Side-chain swaps in a minibinder designed against CcmA

The target was the cytoskeletal protein CcmA, a bactofilin from Cupriavidus.

Target sequence: MFSKKKGLSIDTLIGADAVIVGDVTFAGGLRLDGRVRGNVTGTEGKPSMLVLSEKAVIEGEVRVGHLILNGSVTGPVHAAELLELQPNARVYGEVHYAALEMHQGALVEGRLVPLAQGEPKALPNLSAPAAVAAELVEADRKDVSQPDAPEAA

Starting binder sequence: GPRLRIQAPKNSYIRMKNDGDSVEITIYYDGKTYTVEAEIEDGYLPPPVFEKDNLKLQFEEIN

Folding the sequences together gives this model.
Amino acid sequence: MFSKKKGLSIDTLIGADAVIVGDVTFAGGLRLDGRVRGNVTGTEGKPSMLVLSEKAVIEGEVRVGHLILNGSVTGPVHAAELLELQPNARVYGEVHYAALEMHQGALVEGRLVPLAQGEPKALPNLSAPAAVAAELVEADRKDVSQPDAPEAA
Amino acid sequence: GPRLRIQAPKNSYIRMKNDGDSVEITIYYDGKTYTVEAEIEDGYLPPPVFEKDNLKLQFEEIN
């Protein structure tokens, strides 16, 4: 039940009863379960991943590498590498993103500004989430696996 | 640019990835994959139009 990744594990936790008025700057992984009235920013030059849980709220700007959002943000969002919107996510504001993934249930209201070229850095994607998706060993193997360029054409 | 209200269709999962002057939108739904390309206008994504097989993108322009 632990899914710790070596590269970006959670180094900082702001618990559900916390309320911060002011800006938060961090590096590495931050899980935010409480509320912040202020900006939440990853440190320049270092990797950052912000995980906002279902009841978490940020009122202010978010600027991070990787944002996994299942709570609410009211304000501009900049996700330089990946923005993942989980089912309870709510974003009210402009969204600047390099790559975006959106689950059903999530809602964004605002302008979408694709970043000119967001080249994801080497997130600790060592390996990619292969393990995670693929192991639908459960029976649901899908035809997900033939992305090879269709050379025959 | 336009302000949008964006939601993923029921039982779907959307990925959006930039590709030069356009955004490739991939929709995974019911075991199938659909792809839509939308051109970026003035640095913003305009509301793309896609409807196929009961699947309709819900990118609605709002003001």
């Amino acid at each position: 039940m632990f899914s710790k990744k070596k590269g970006l594990s959670i180094d900082t936790l702001i618990g559900a009863d916390a309320v911060i008025v002011g800006d938060v700057t961090f590096a590495g992984g931050l899980r935010l379960d409480g509320r912040v009235r202020g900006n939440v920013t990853g440190t320049e030059g270092k990797p950052s991943m912000l995980v906002l849980s279902e009841k978490a709220v940020i009122e202010g700007e978010v600027r991070v590498g990787h944002l996994i959002l299942n709570g609410s943000v009211t304000g501009p969002v900049h996700a330089a590498e990946l923005l993942e919107l989980q089912p309870n996510a709510r974003v009210y504001g402009e969204v600047h993103y390099a790559a975006l993934e959106m689950h059903q249930g999530a809602l964004v209201e605002g302008r979408l500004v694709p970043l000119a070229q967001g080249e994801p850095k080497a997130l600790p994607n060592l390996s990619a989430p292969a393990a995670v998706a693929a192991e639908l060993v459960e029976a649901d193997r899908k035809d997900v696996s033939q992305p090879d360029a269709p050379e025959a054409a | 640019g336009p302000r949008l209200r964006i939601q993923a269709p029921k039982n779907s999962y959307i990925r959006m990835k930039n590709d030069g002057d356009s955004v490739e939108i991939t929709i995974y739904y019911d075991g199938k994959t659909y792809t839509v390309e939308a051109e970026i206008e003035d640095g913003y994504l305009p509301p793309p139009v896609f409807e196929k097989d009961n699947l309709k993108l819900q990118f609605e322009e709002i003001n």

Every structure and outcome here reflects how a prediction model saw the interface, and none was measured in a laboratory.

The first design swapped binder lysine 10 to tyrosine and asparagine 11 to alanine, and the model judged it far less likely to bind than the start. In this loop, Tyr10 lost the lysine's faint contact with target Gln104, and Ala11 only grazed that residue where Asn11 had made a backbone hydrogen bond. The binder also shifted, and neither swap could be blamed alone.

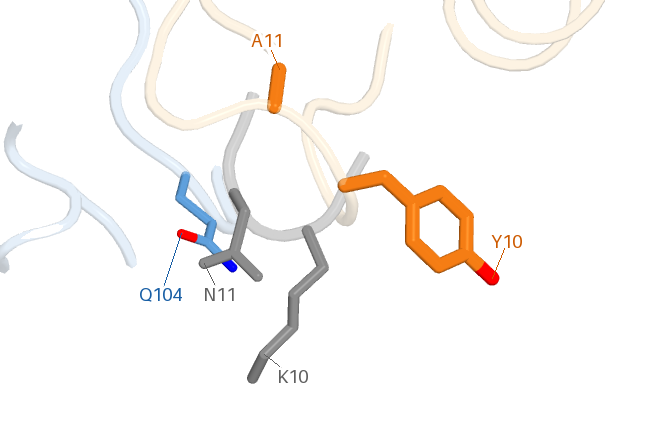
Binder lysine 10 to tyrosine and asparagine 11 to alanine, with old side chains in gray, new ones in orange and target Gln104 in blue. Each close-up shows one of several predicted models, with close polar atoms joined by dashes; the discussion ignores those that don't recur across predictions.

Swapping binder alanine 8 to serine made binding less likely, by the model. The loop alanine had rested against target Met102, whereas serine hydrogen-bonded to the backbone of target His103 and Gln104. These bonds apparently did not repay the loss of nonpolar packing and of hydrogen bonds from binder Asn18 to target Tyr97 and Ala98.

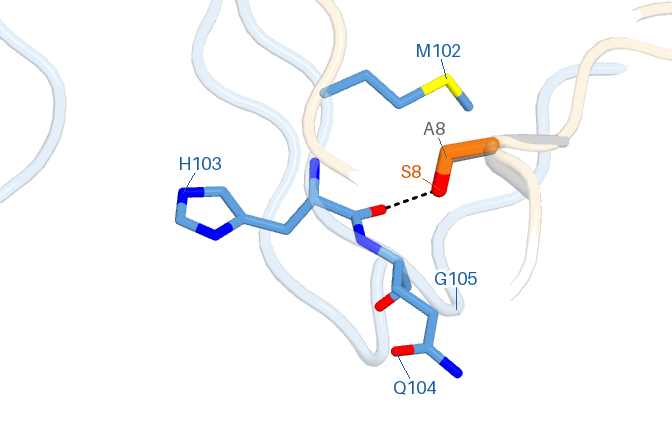
Binder alanine 8 to serine near target Met102, His103 and Gln104, with the old binder overlaid on the new pose.

With binder methionine 16 changed to arginine, predicted binding became far less likely. Met16, in the second strand, had lain against target Tyr97 and Leu100 and paired with the latter's backbone. The model could not place the variant reliably, plausibly because a charge is costly to bury in this hydrophobic patch.

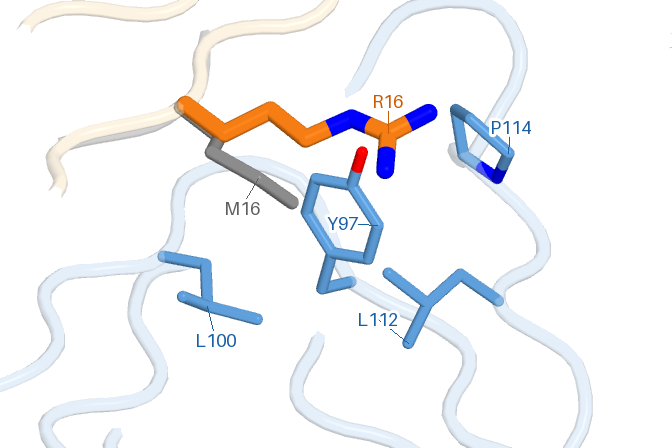
Binder methionine 16 to arginine, overlaid on the earlier pose beside target Tyr97, Leu100, Leu112 and Pro114.

A design combining binder lysine 10 to threonine with valine 23 to tyrosine was far less likely to bind, by the model. No dependable arrangement emerged. Val23, in the third strand, had touched target Pro114, where a tyrosine ring may have been too bulky, although the loop swap could also have contributed.

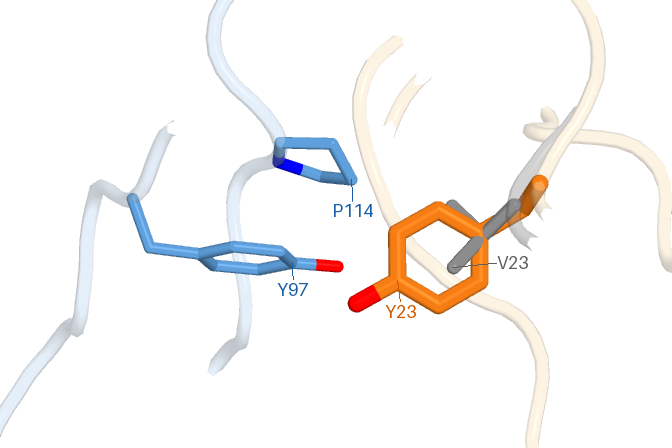
Binder valine 23 to tyrosine, overlaid on the earlier pose beside target Tyr97 and Pro114.

Changing binder isoleucine 6 to methionine and phenylalanine 59 to leucine left binding far less likely in the model's view. Ile6, in the first strand, had nestled among target Met102, Val108 and Leu112, while binder Phe59 only brushed Leu112. The variant's placement was uncertain. A longer side chain may have fitted the patch poorly, or losing the ring may have unsettled the binder's fold.

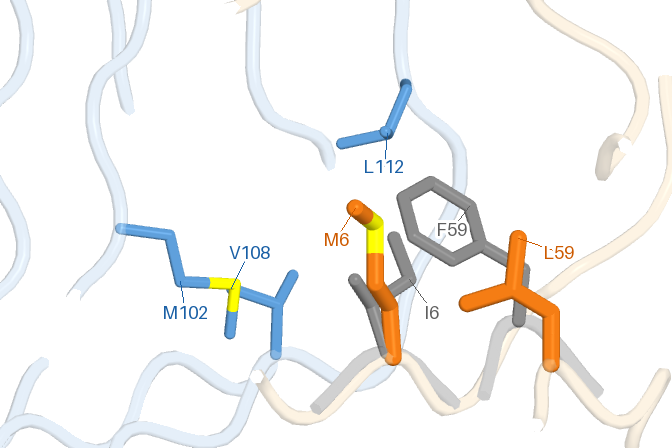
Binder isoleucine 6 to methionine and phenylalanine 59 to leucine, overlaid on the earlier pose beside target Met102, Val108 and Leu112.

Binder arginine 3 to tyrosine and arginine 15 to histidine together gave a design predicted to be far less likely to bind. Tyr3 removed a positive charge near target Arg111 and hydrogen-bonded to the backbone of target Glu109. However, His15 lost the arginine's salt bridge to target Glu101, and the shifted binder also lost the one from its Arg5 to target Glu109. These losses may have outweighed the gains.

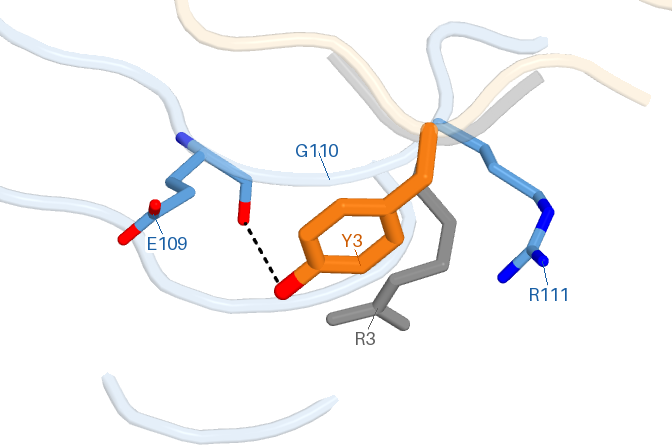
Binder arginine 3 to tyrosine near target Glu109, Gly110 and Arg111, with the old binder overlaid on the new pose.

After the swap of binder tyrosine 44 to arginine, the model found binding far less likely. The loop tyrosine had leaned on target Arg111 and Val113. Arginine gave up Val113 and brought a like charge close to Arg111, so repulsion and lost packing probably contributed as the binder moved.

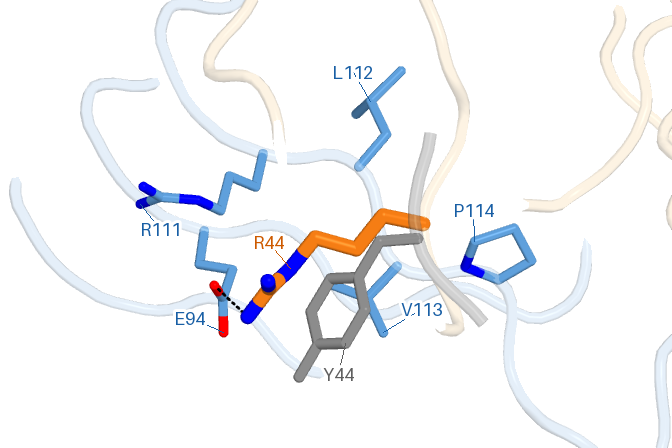
Binder tyrosine 44 to arginine, with target Glu94 and Arg111 through Pro114.

Binder serine 12 to lysine made the design far less likely to bind, according to the model. Ser12 had paired backbone to backbone with target Gln104, and the variant had no trustworthy placement. Lysine offers the same backbone groups, so that contact did not explain the result.

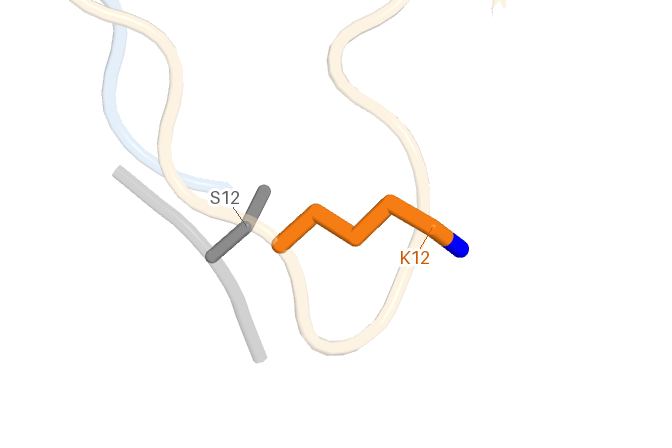
Binder serine 12 to lysine, with no target residue near enough to draw.

Swapping binder isoleucine 6 to valine made the design more likely to bind, by the model, and it became the running best. Valine, also branched but one carbon smaller, still met target Met102, Val108 and Leu112 and paired with the Val108 backbone. It may have fitted more comfortably, but the contacts showed no clear cause, and binder Asn18 even lost its bonds to target Tyr97 and Ala98.

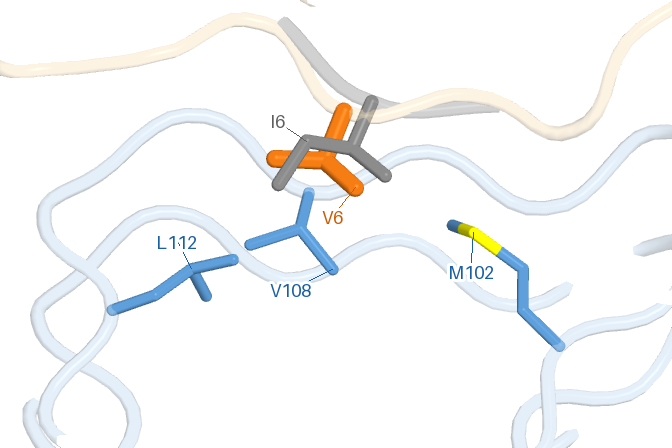
Binder isoleucine 6 to valine, with target Met102, Val108 and Leu112.

With Val6 carried forward, binder arginine 3 to glutamate made predicted binding far less likely. Arg3 had lain against target Arg111 despite their like charges. Glutamate formed no salt bridge there and instead touched target Gly110 as the binder changed position.

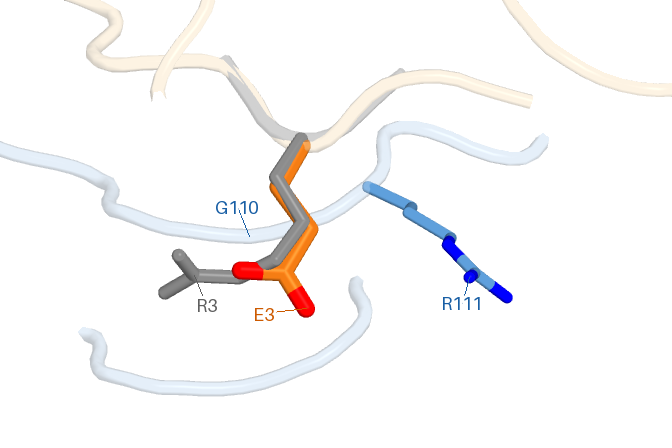
Binder arginine 3 to glutamate near target Gly110 and Arg111, with the old binder overlaid on the new pose.

Binder lysine 17 to isoleucine plus leucine 45 to valine was less likely to bind than the running best, by the model. Ile17 reached target Pro124, but Val45 lost the leucine's packing and backbone pairing with target Leu112. In the altered pose, binder Val6 also stopped packing against target Val108 and Leu112, suggesting a looser hydrophobic interface.

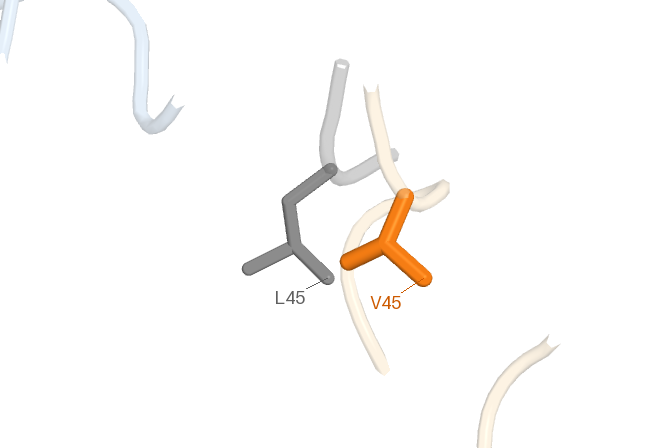
Binder leucine 45 to valine, with the old binder overlaid on the new pose and no target residue near enough to draw.

When binder tyrosine 13 went to isoleucine and isoleucine 14 to valine, the model rated binding far less likely. Val14 kept the backbone pairing with target Met102. Ile13 still touched target Glu101 and His103 but lost the tyrosine's hydrogen bond to Glu101 and its contact with Met102. The polar ring may have mattered, though the swaps were not separated.

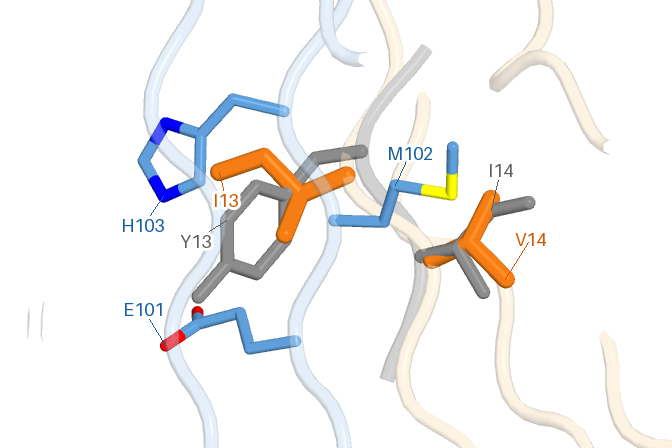
Binder tyrosine 13 to isoleucine and isoleucine 14 to valine, with target Glu101, Met102 and His103.

When binder asparagine 18 went to arginine and aspartate 19 to lysine, the model rated binding more likely, and both swaps joined Val6 in the running best. Asn18 had contacted target Pro114 and Gln117 and bonded to the Leu115 backbone. Arg18 instead bonded to the backbone of target Pro114 and lay against Pro114 and Ala116, which may have suited its long stem and polar tip. Position 19 made no lasting contact either way, but an indirect contribution remained possible.

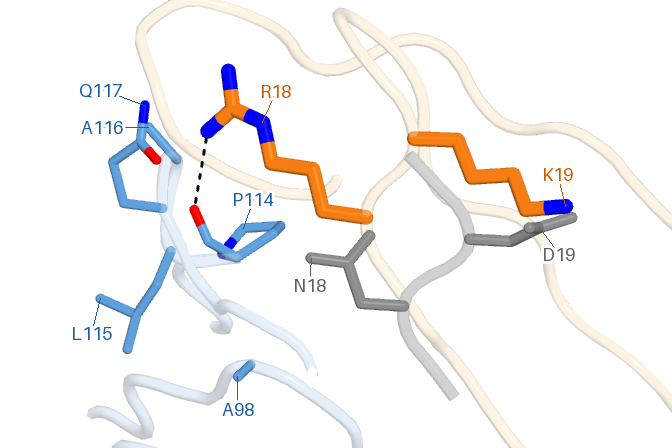
Binder asparagine 18 to arginine and aspartate 19 to lysine, with target Ala98 and Pro114 through Gln117.

Binder serine 12 to threonine was predicted to be less likely to bind than this new running best. Threonine restored a backbone bond to target Gln104, which the serine by then only skimmed. Yet binder Val6 lost its packing with target Val108 and Leu112, and binder Tyr13 with target Met102, perhaps the greater cost.

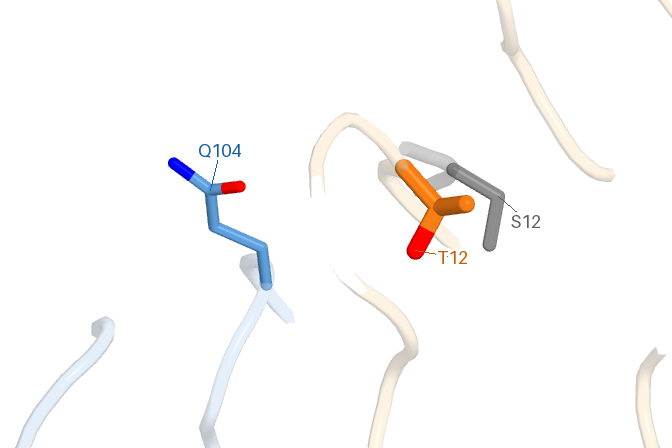
Binder serine 12 to threonine, with target Gln104.

Pairing binder arginine 3 to glutamate with glutamate 24 to arginine made binding less likely, by the model. This time Glu3 formed a salt bridge with target Arg111, while position 24, in the third strand, had no stable target contact before or after. The binder shifted, but the contacts did not account for the decline.

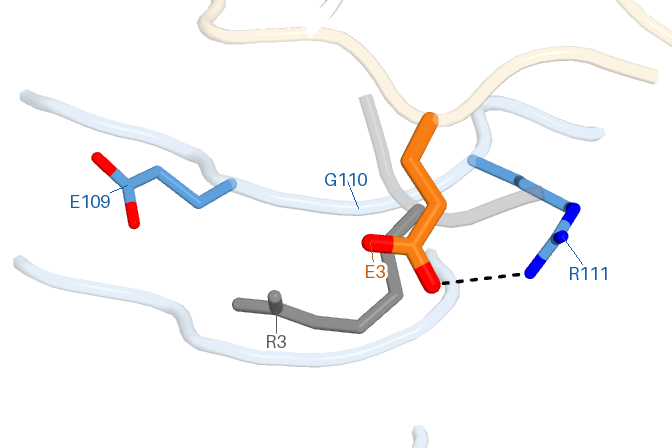
Binder arginine 3 to glutamate, with target Glu109, Gly110 and Arg111.

Made alone on the same running best, binder arginine 3 to glutamate also left predicted binding less likely. The salt bridge to target Arg111 formed again, so the decline did not require the swap at position 24. Why an apparent repulsion fared better than an attraction remained unexplained.

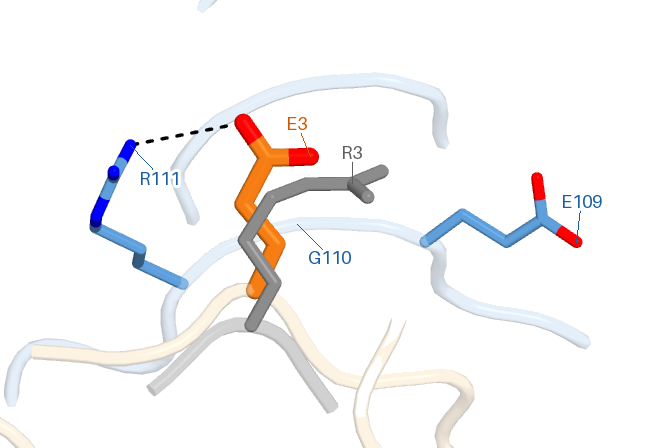
Binder arginine 3 to glutamate as a single swap, beside target Glu109, Gly110 and Arg111.

Binder glutamate 24 to arginine with leucine 45 to valine was far less likely to bind in the model's estimate. Arg24 found no steady partner, and Val45 kept both packing and backbone pairing with target Leu112 while adding target Pro114. The binder moved, and its Leu4 met target Leu112 in place of its Val6. That rearrangement may have hurt, but could not be assigned to either swap.

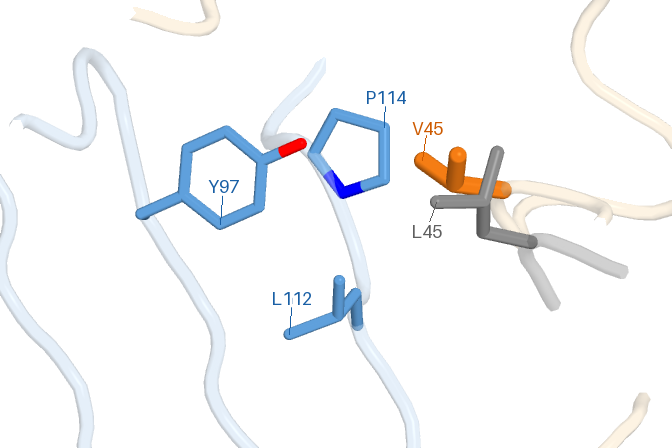
Binder leucine 45 to valine, with target Tyr97, Leu112 and Pro114.

Swapping binder isoleucine 14 to histidine made binding far less likely, by the model. Histidine preserved the backbone bond and side-chain contact with target Met102. However, binder Tyr13 lost its hydrogen bond to target Glu101 and its contact with Met102, and binder Val6 its packing with target Val108. Despite gains elsewhere, the more polar ring may have disturbed its neighbors.

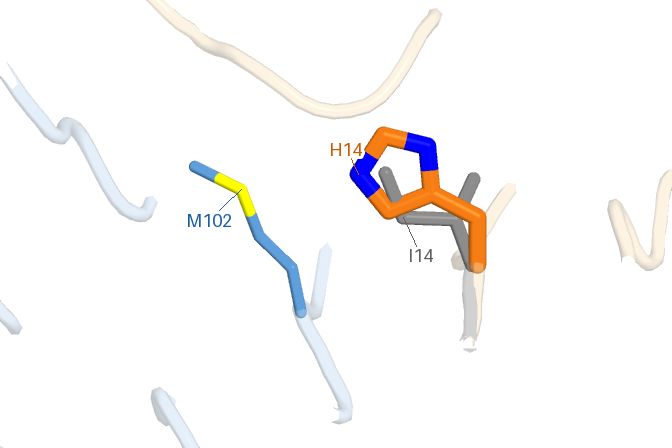
Binder isoleucine 14 to histidine, with target Met102.

The best design overall carried isoleucine 6 to valine, asparagine 18 to arginine and aspartate 19 to lysine. The model was confident in its interface and judged it far more likely to bind than the start.

Final binder sequence: GPRLRVQAPKNSYIRMKRKGDSVEITIYYDGKTYTVEAEIEDGYLPPPVFEKDNLKLQFEEIN

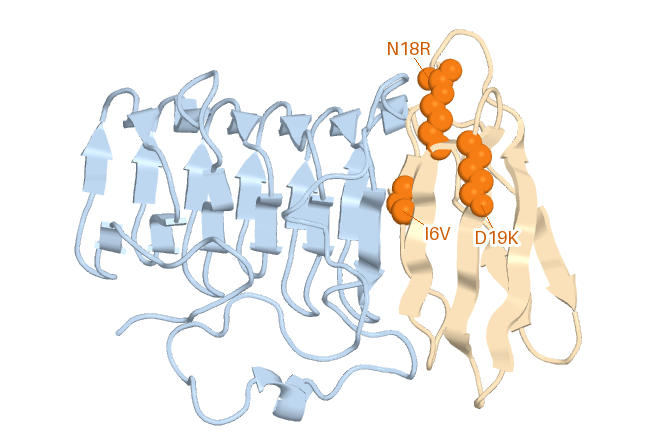
The final complex, with the target pale blue, the binder pale orange and the changed binder side chains Val6, Arg18 and Lys19 as orange spheres.

The predictions favored a binder that paired its backbone with the target's strands, through binder positions 4, 6, 14, 16 and 45, and covered the adjoining hydrophobic surface. They favored a compact valine at 6 against target Met102, Val108 and Leu112, isoleucine at 14 against target Met102, and methionine at 16 against target Tyr97 and Leu100. Tyrosine was preferred at 44, beside target Arg111 and Val113. Less directly, paired swaps supported binder Tyr13 and Arg15 at target Glu101, binder Leu45 at target Leu112, and binder Val23 and Arg18 (accompanied by Lys19) at target Pro114.

The predictions disfavored arginine at binder positions 16 and 44, histidine at 14, serine at 8, and the larger side chains tried at 12. They also disfavored glutamate at 3, even when it formed a salt bridge, so a new polar contact alone was not enough to make predicted binding more likely.